Researcher: The target is the M protein trans-acting positive regulator (MGA) HTH domain-containing protein from Enterococcus.

Target sequence: MKGGEKRFLLFKNLKKMTKEPSILEKSSERQIKLALILGMSDSDCDTLAQQLNITKKTLLSDVVFFNHTYSPIAINIDQYQITSLNIPSDQNLEDLIKQILNHSTNIQILKHIFIE

Starting minibinder: MSLLDILYMSSEELLKSMGLTEEKKKRYLKKLDEIEKENPELKDNVEMFKDLVREPEKASPSAILMFRTVRYMINN

A model of the two together, with the target as the first chain:
């Protein structure tokens, strides 16, 4: 799949997650959206807060929680509020998504039923 | 296949990829009953998943996506 098509499909799926009832806790959903958005390209705090429909204060709180929880993976905000996702070379975006999902009770229920 | 490939799937592709045979549905519903019995505080959570397993074609695209994502995580 070419890069433009992957980005279009990702945005389409992100829209589905925002418009429909979700099986994830709201905070876990925001963490996944942050990871997916920033995994595609750098952004900025105003744009992210608008995309997530939250205040910048809540966004900054989410980033603090994110950086504490998934260290050494981290969201960096520079002095111009340019926002990026830093993933160490021994990890990737899939590793991050797995860590975020492991904090969800609903995901633990699903894991339990899939184990044979 | 990668996690991003799953996240890029359409709802129709996700539904086809679930592979829920009648045997798997029965097994999952039995495990869900056991979870509910042992964890009554999770009743609402469990009933949501029972509905998804019973009639996956009626489930929301978000629910189907998460179901498939978790199966990927377990297998990889």
């Amino acid at each position: 799949m070419k890069g433009g098509e992957k980005r279009f499909l990702l945005f389409k799926n992100l829209k589905k997650m925002t418009k429909e009832p979700s099986i994830l806790e709201k905070s876990s959903e925001r963490q996944i959206k942050l990871a997916l958005i920033l995994g595609m390209s750098d952004s900025d705090c105003d744009t992210l807060a608008q995309q997530l429909n939250i205040t910048k204060k809540t966004l900054l709180s989410d980033v603090v929680f994110f950086n504490h929880t998934y260290s050494p993976i981290a969201i960096n905000i520079d002095q111009y509020q340019i926002t990026s996702l830093n993933i160490p070379s021994d990890q990737n975006l899939e590793d991050l998504i797995k860590q975020i999902l492991n904090h969800s009770t609903n995901i633990q229920i699903l894991k339990h039923i899939f184990i044979e | 296949m990668s996690l991003l490939d799953i996240l890029y799937m359409s709802s129709e592709e996700l539904l086809k990829s679930m592979g829920l045979t009648e045997e798997k549905k029965k097994r999952y519903l039995k495990k869900l009953d056991e979870i509910e019995k042992e964890n009554p505080e999770l009743k609402d959570n469990v009933e949501m998943f029972k509905d998804l397993v019973r009639e996956p074609e009626k489930a929301s695209p978000s629910a189907i996506l998460m179901f498939r994502t978790v199966r990927y995580m377990i297998n990889n």

Modeller: All structures and binding outcomes here are computed predictions, not measurements.

Researcher: The first step changes the binder's proline 61 to asparagine, in helix 5. What happens?

Modeller: Predicted affinity holds about level. Pro61 rests against the target's Glu20, while Asn61 makes a backbone hydrogen bond to that same loop residue. The trade brings no clear benefit, so the starting design remains the current lead.

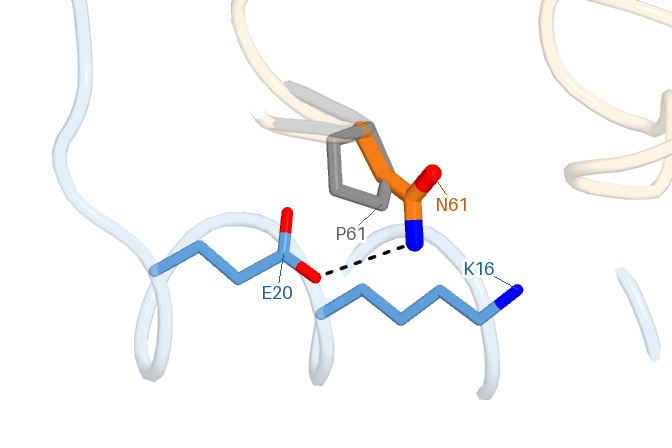
Proline 61 to asparagine, with the old side chain in gray, the new one in orange and the target's Lys16 and Glu20 in blue. These views use one predicted model apiece and draw its polar contacts as dashes; the text follows the consensus of the predictions, so the two can differ.

Researcher: What about leucine 3 to histidine in helix 1, together with methionine 48 to tyrosine in helix 4?

Modeller: The pair roughly ties with the current lead in silico and is not kept. Leu3 touches the target's Glu94 and Ile97, whereas His3 finds no stable partner, and the binder's Tyr8 and Ser11 also lose contacts. Tyr48 meets the target's Ile23 as methionine does. New contacts from the binder's Leu42 and Met66 may offset the losses.

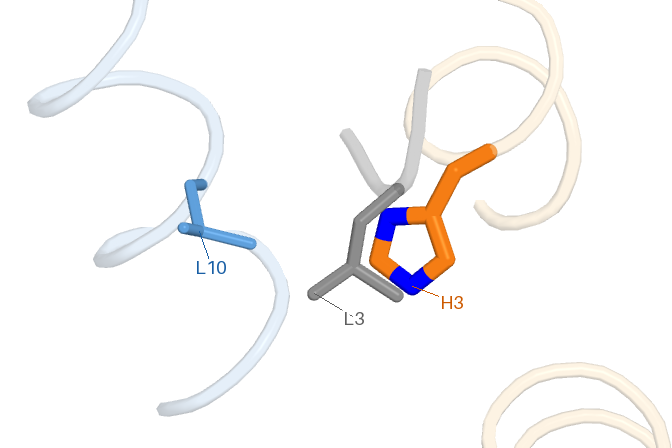
Leucine 3 to histidine, with the old binder laid onto the new pose and the target's Leu10 drawn.

Researcher: And arginine 71 to glutamine, in helix 5?

Modeller: Predicted affinity rises, and this becomes the current lead. Both side chains lie against the target's Phe114, so the local contacts do not explain the gain. Elsewhere, the binder's Met66 reaches the target's Ile107. Removing a long, charged side chain may let the helix settle better.

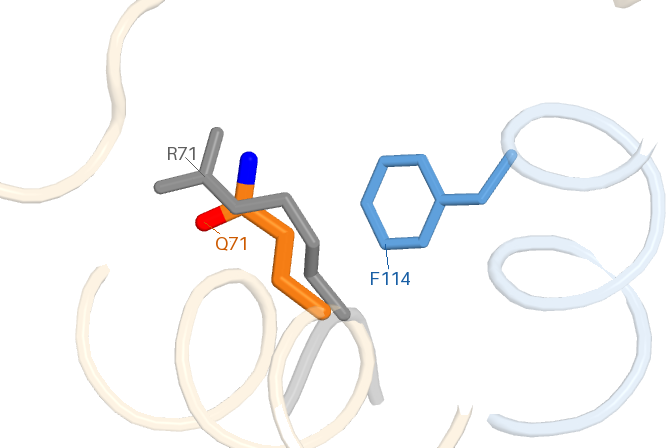
Arginine 71 to glutamine, beside the target's Phe114.

Researcher: How does isoleucine 35 to tyrosine in helix 3 fare alongside phenylalanine 49 to tyrosine in helix 4?

Modeller: There is little change in predicted affinity, and neither is carried forward. Tyr35 keeps the contact with the target's His112 and adds Ile109. Tyr49 hydrogen bonds to the backbone of the target's Ile23 but leaves Asn106. The binder also shifts, and its Leu7 loses a backbone hydrogen bond to the target's Asn13, so gains and losses may cancel.

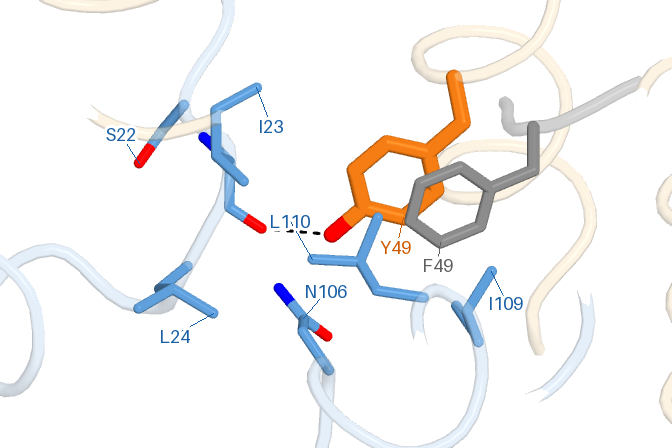
Phenylalanine 49 to tyrosine, among the target's Ile23, Asn106, Ile109 and Leu110.

Researcher: What does proline 61 to tyrosine do?

Modeller: It outperforms the current lead in silico and is kept. In that lead, Pro61 touches only the target's Lys16. Tyr61 lies along the target's Asn13 and Lys16, hydrogen bonds to Asn13 and makes a backbone hydrogen bond to Glu20. Asn61 makes the Glu20 bond too, without benefit, which suggests that the gain comes from a ring long enough to reach the target's helix.

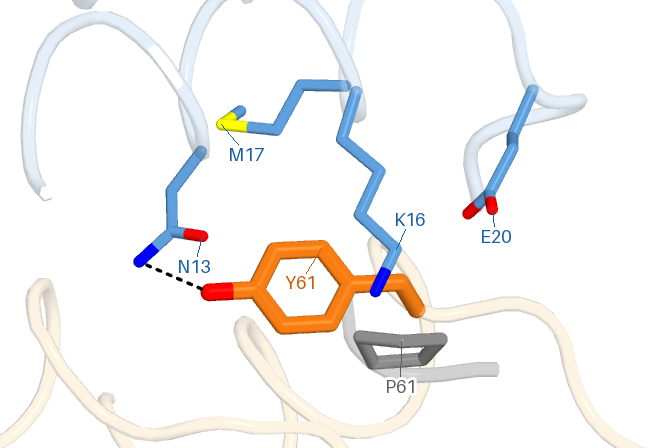
Proline 61 to tyrosine, with the target's Asn13, Lys16, Met17 and Glu20.

Researcher: Next is leucine 7 to phenylalanine, in helix 1.

Modeller: Predicted affinity rises, so Phe7 joins Tyr61 and Gln71 in the current lead. Leu7 contacts the target's Leu36, while Phe7 spans Ile32, Leu36 and Ile97 and retains the backbone hydrogen bond to Asn13. The larger ring probably fills this hydrophobic patch between target helices more completely.

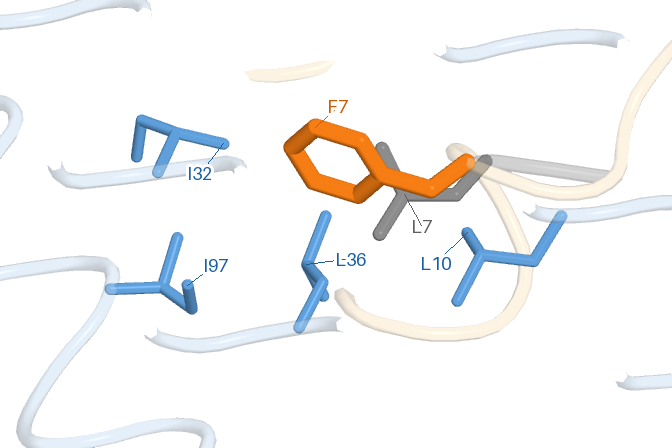
Leucine 7 to phenylalanine, among the target's Leu10, Ile32, Leu36 and Ile97.

Researcher: Suppose leucine 3 to histidine is combined with glutamine 71 to phenylalanine.

Modeller: Predicted affinity falls sharply, and the current lead stands. His3 hydrogen bonds to the target's Glu94 but gives up leucine's contacts with Ile97 and Lys98. The binder's Phe7 also loses the target's Ile97, while Phe71 still meets the target's Phe114. Poorer hydrophobic contact around helix 1 is a plausible cause, though this step alone cannot separate the replacements.

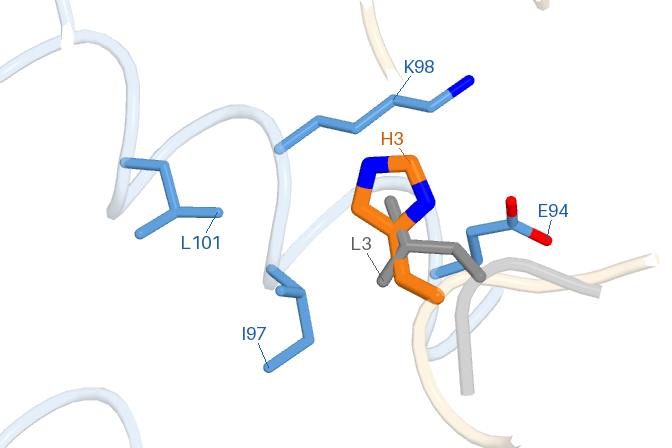
Leucine 3 to histidine, near the target's Glu94, Ile97, Lys98 and Leu101.

Researcher: What comes of phenylalanine 7 to valine?

Modeller: It underperforms in silico, so Phe7 stays. Val7 keeps the backbone hydrogen bond to the target's Asn13 and touches Leu10 and Leu36, but loses Ile32 and Ile97. Valine is hydrophobic, yet apparently too short to cover the patch.

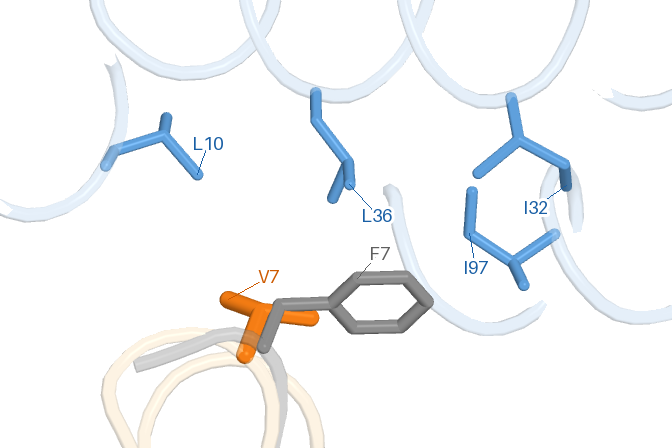
Phenylalanine 7 to valine, with the target's Leu10, Ile32, Leu36 and Ile97.

Researcher: And serine 60 to lysine, in the loop before helix 5?

Modeller: Predicted affinity is essentially unchanged, and Ser60 is retained. Lys60 still touches the target's Glu20 but lacks serine's hydrogen bond to the backbone of Pro21, and no salt bridge appears despite the opposite charges. The binder's Ser62 picks up a bond to that same backbone, which may compensate.

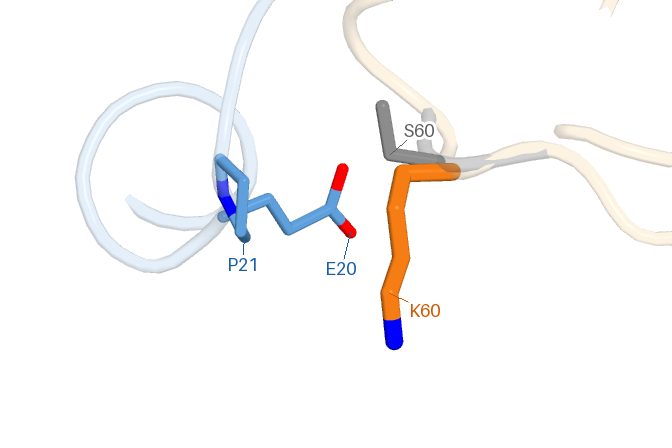
Serine 60 to lysine, beside the target's Glu20 and Pro21.

Researcher: How does leucine 3 to tyrosine compare?

Modeller: Here predicted affinity falls, and the replacement is dropped. Tyr3 contacts the target's Glu94, Ile97 and Lys98 just as leucine does. Nearby, however, the binder's Leu4 leaves the target's Glu94, and the binder's Tyr8 loses its backbone hydrogen bond to the target's Asn13. The bulkier ring may disturb how helix 1 sits.

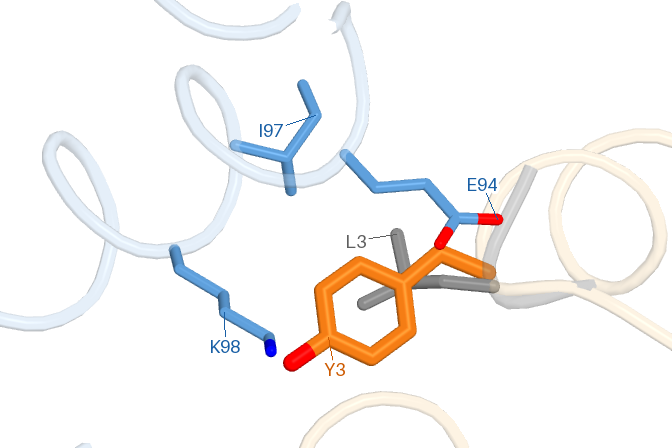
Leucine 3 to tyrosine, with the target's Glu94, Ile97 and Lys98.

Researcher: What about phenylalanine 7 to tyrosine?

Modeller: This variant underperforms the current lead in silico and is set aside. Tyr7 holds on to the target's Asn13, Ile32 and Leu36 but no longer reaches Ile97. The only chemical difference is a hydroxyl, which is probably costly to bury among nonpolar side chains.

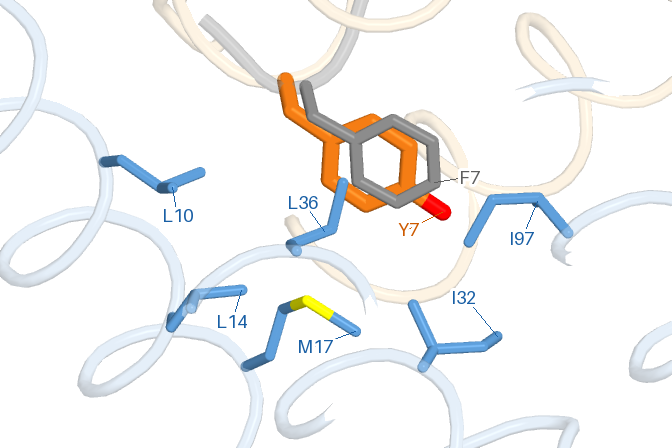
Phenylalanine 7 to tyrosine, among the target's Leu10, Leu14, Met17, Ile32, Leu36 and Ile97.

Researcher: The next step is leucine 3 to isoleucine.

Modeller: The two perform about equally in silico, so Leu3 stays. Ile3 preserves the contacts with the target's Glu94 and Ile97, though not Lys98, and an aliphatic side chain of the same size seems to serve. The binder's Phe7 loses the target's Ile97 here without a clear penalty, so that contact alone is unlikely to explain the preference at position 7.

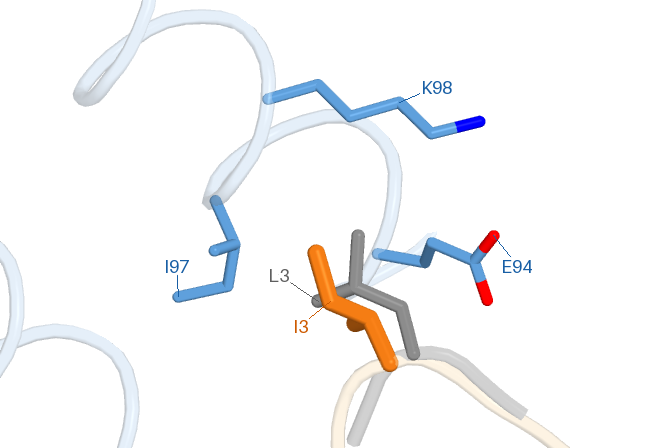
Leucine 3 to isoleucine, near the target's Glu94, Ile97 and Lys98.

Researcher: What does glutamine 71 to phenylalanine do by itself?

Modeller: Predicted affinity barely moves, and Gln71 remains. Either side chain sits against the target's Phe114, with no evident reward for pairing two aromatic rings. This points to His3 as the source of the earlier sharp fall, at least alongside Phe71, although histidine is tolerated in the starting design when paired with Tyr48.

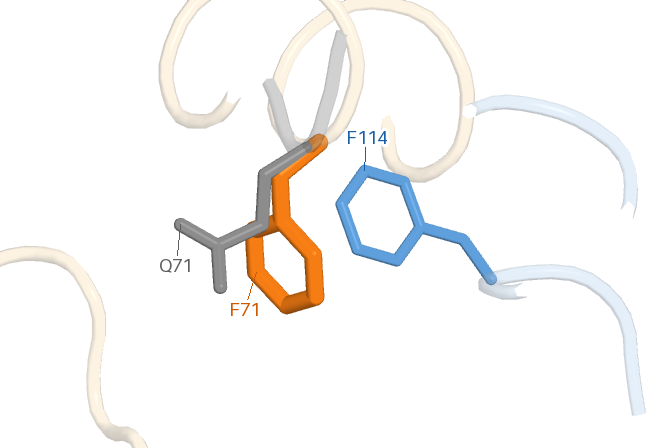
Glutamine 71 to phenylalanine, beside the target's Phe114.

Researcher: Now take valine 70 to alanine with isoleucine 74 to valine, both in helix 5.

Modeller: Together they outperform the current lead in silico, and both are carried forward. Ala70 keeps the target's Leu110 and Phe114 but loses Ile107 and Lys111. Val74 retains isoleucine's contacts with the target's Lys111, Phe114 and Ile115. Meanwhile, the binder's Leu4, Leu42 and Ala63 gain contacts with the target's Ile97, Ile109 and Ile23, respectively. Smaller side chains may let the surfaces fit more closely, but neither replacement can be credited alone.

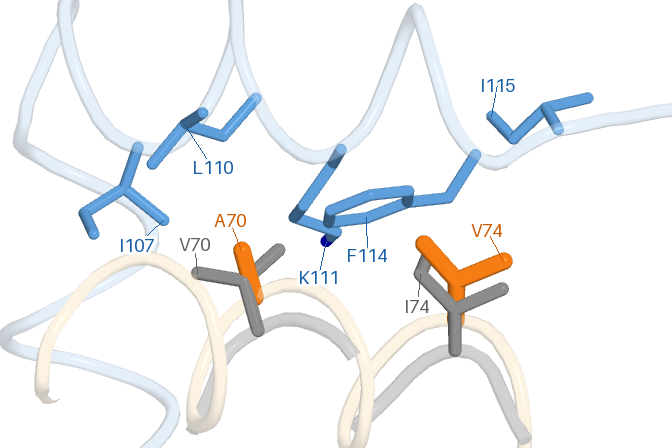
Valine 70 to alanine and isoleucine 74 to valine, with the target's Ile107, Leu110, Lys111, Phe114 and Ile115.

Researcher: And phenylalanine 49 to leucine in helix 4, with phenylalanine 67 to tyrosine in helix 5?

Modeller: With this pair predicted affinity rises, giving a new current lead. Leu49 meets the same target residues as phenylalanine, namely Ile23, Asn106, Ile109 and Leu110, and Tyr67 stays against the target's Phe114. Elsewhere, the binder's Lys31 gains a hydrogen bond to the backbone of the target's Ile113, and the binder's Ala70 reaches the target's Ile107, while its Leu42 and Ala63 lose their new contacts. None of this clearly explains the gain or shows which replacement matters.

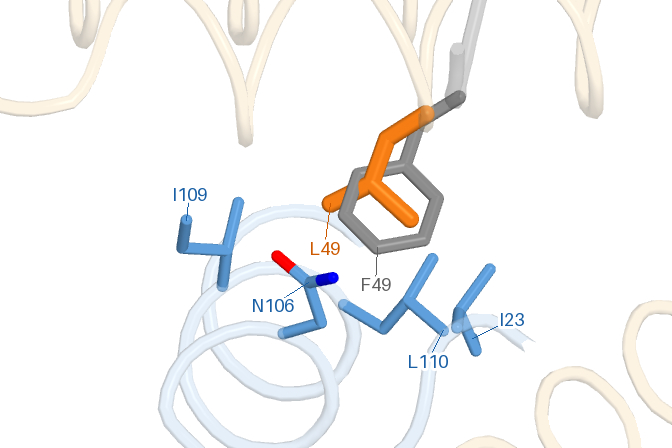
Phenylalanine 49 to leucine, among the target's Ile23, Asn106, Ile109 and Leu110.

Researcher: What happens with phenylalanine 7 to glutamate?

Modeller: It underperforms by a wide margin in silico, so Phe7 is kept. Glu7 retains only the backbone hydrogen bond to the target's Asn13, losing Ile32, Leu36 and Ile97. A carboxylate prefers water or polar partners, and this hydrophobic patch presumably offers it little.

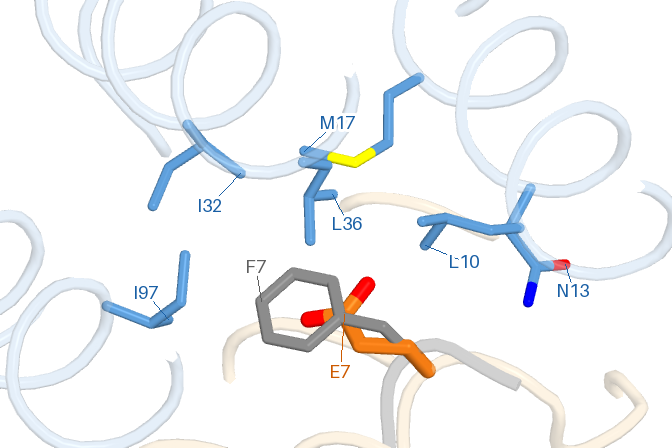
Phenylalanine 7 to glutamate, with the target's Asn13, Ile32, Leu36 and Ile97.

Researcher: Which design comes out best overall?

Modeller: The one carrying Phe7, Leu49, Tyr61, Tyr67, Ala70, Gln71 and Val74. It far outperforms the starting design in silico, and its interface is predicted with confidence.

Its sequence: MSLLDIFYMSSEELLKSMGLTEEKKKRYLKKLDEIEKENPELKDNVEMLKDLVREPEKASYSAILMYRTAQYMVNN

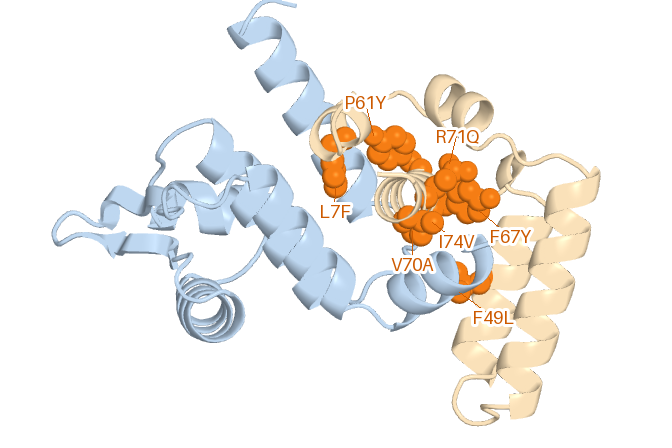
The whole final complex, with the target in pale blue, the binder in pale orange and the side chains that differ from the start as orange spheres.

Researcher: So what does this target want from a binder?

Modeller: On binder helix 1, the predictions favor well-fitted hydrophobic side chains. Position 7 does best with phenylalanine against the target's Ile32, Leu36 and Ile97, while position 3 suits leucine or isoleucine beside the target's Glu94 and Ile97.

On helix 5, they favor tyrosine at 61, reaching the target's Asn13 and Lys16, and the small pair Ala70 and Val74 against the target surface around Phe114. Position 71 does better with glutamine than arginine, and phenylalanine matches glutamine. Leu49, which bridges the target's Ile23 and Leu110, is favored together with Tyr67. The binder's Arg27 also forms a salt bridge with the target's Glu116, and its Asn45 hydrogen bonds to the target's Asn106, though no replacement tests either.

The predictions argue against smaller, hydroxyl-bearing or especially acidic side chains at position 7, and against tyrosine and probably histidine at position 3. They also show that an added hydrogen bond or a larger side chain need not help, so each is best judged by how the whole interface fits.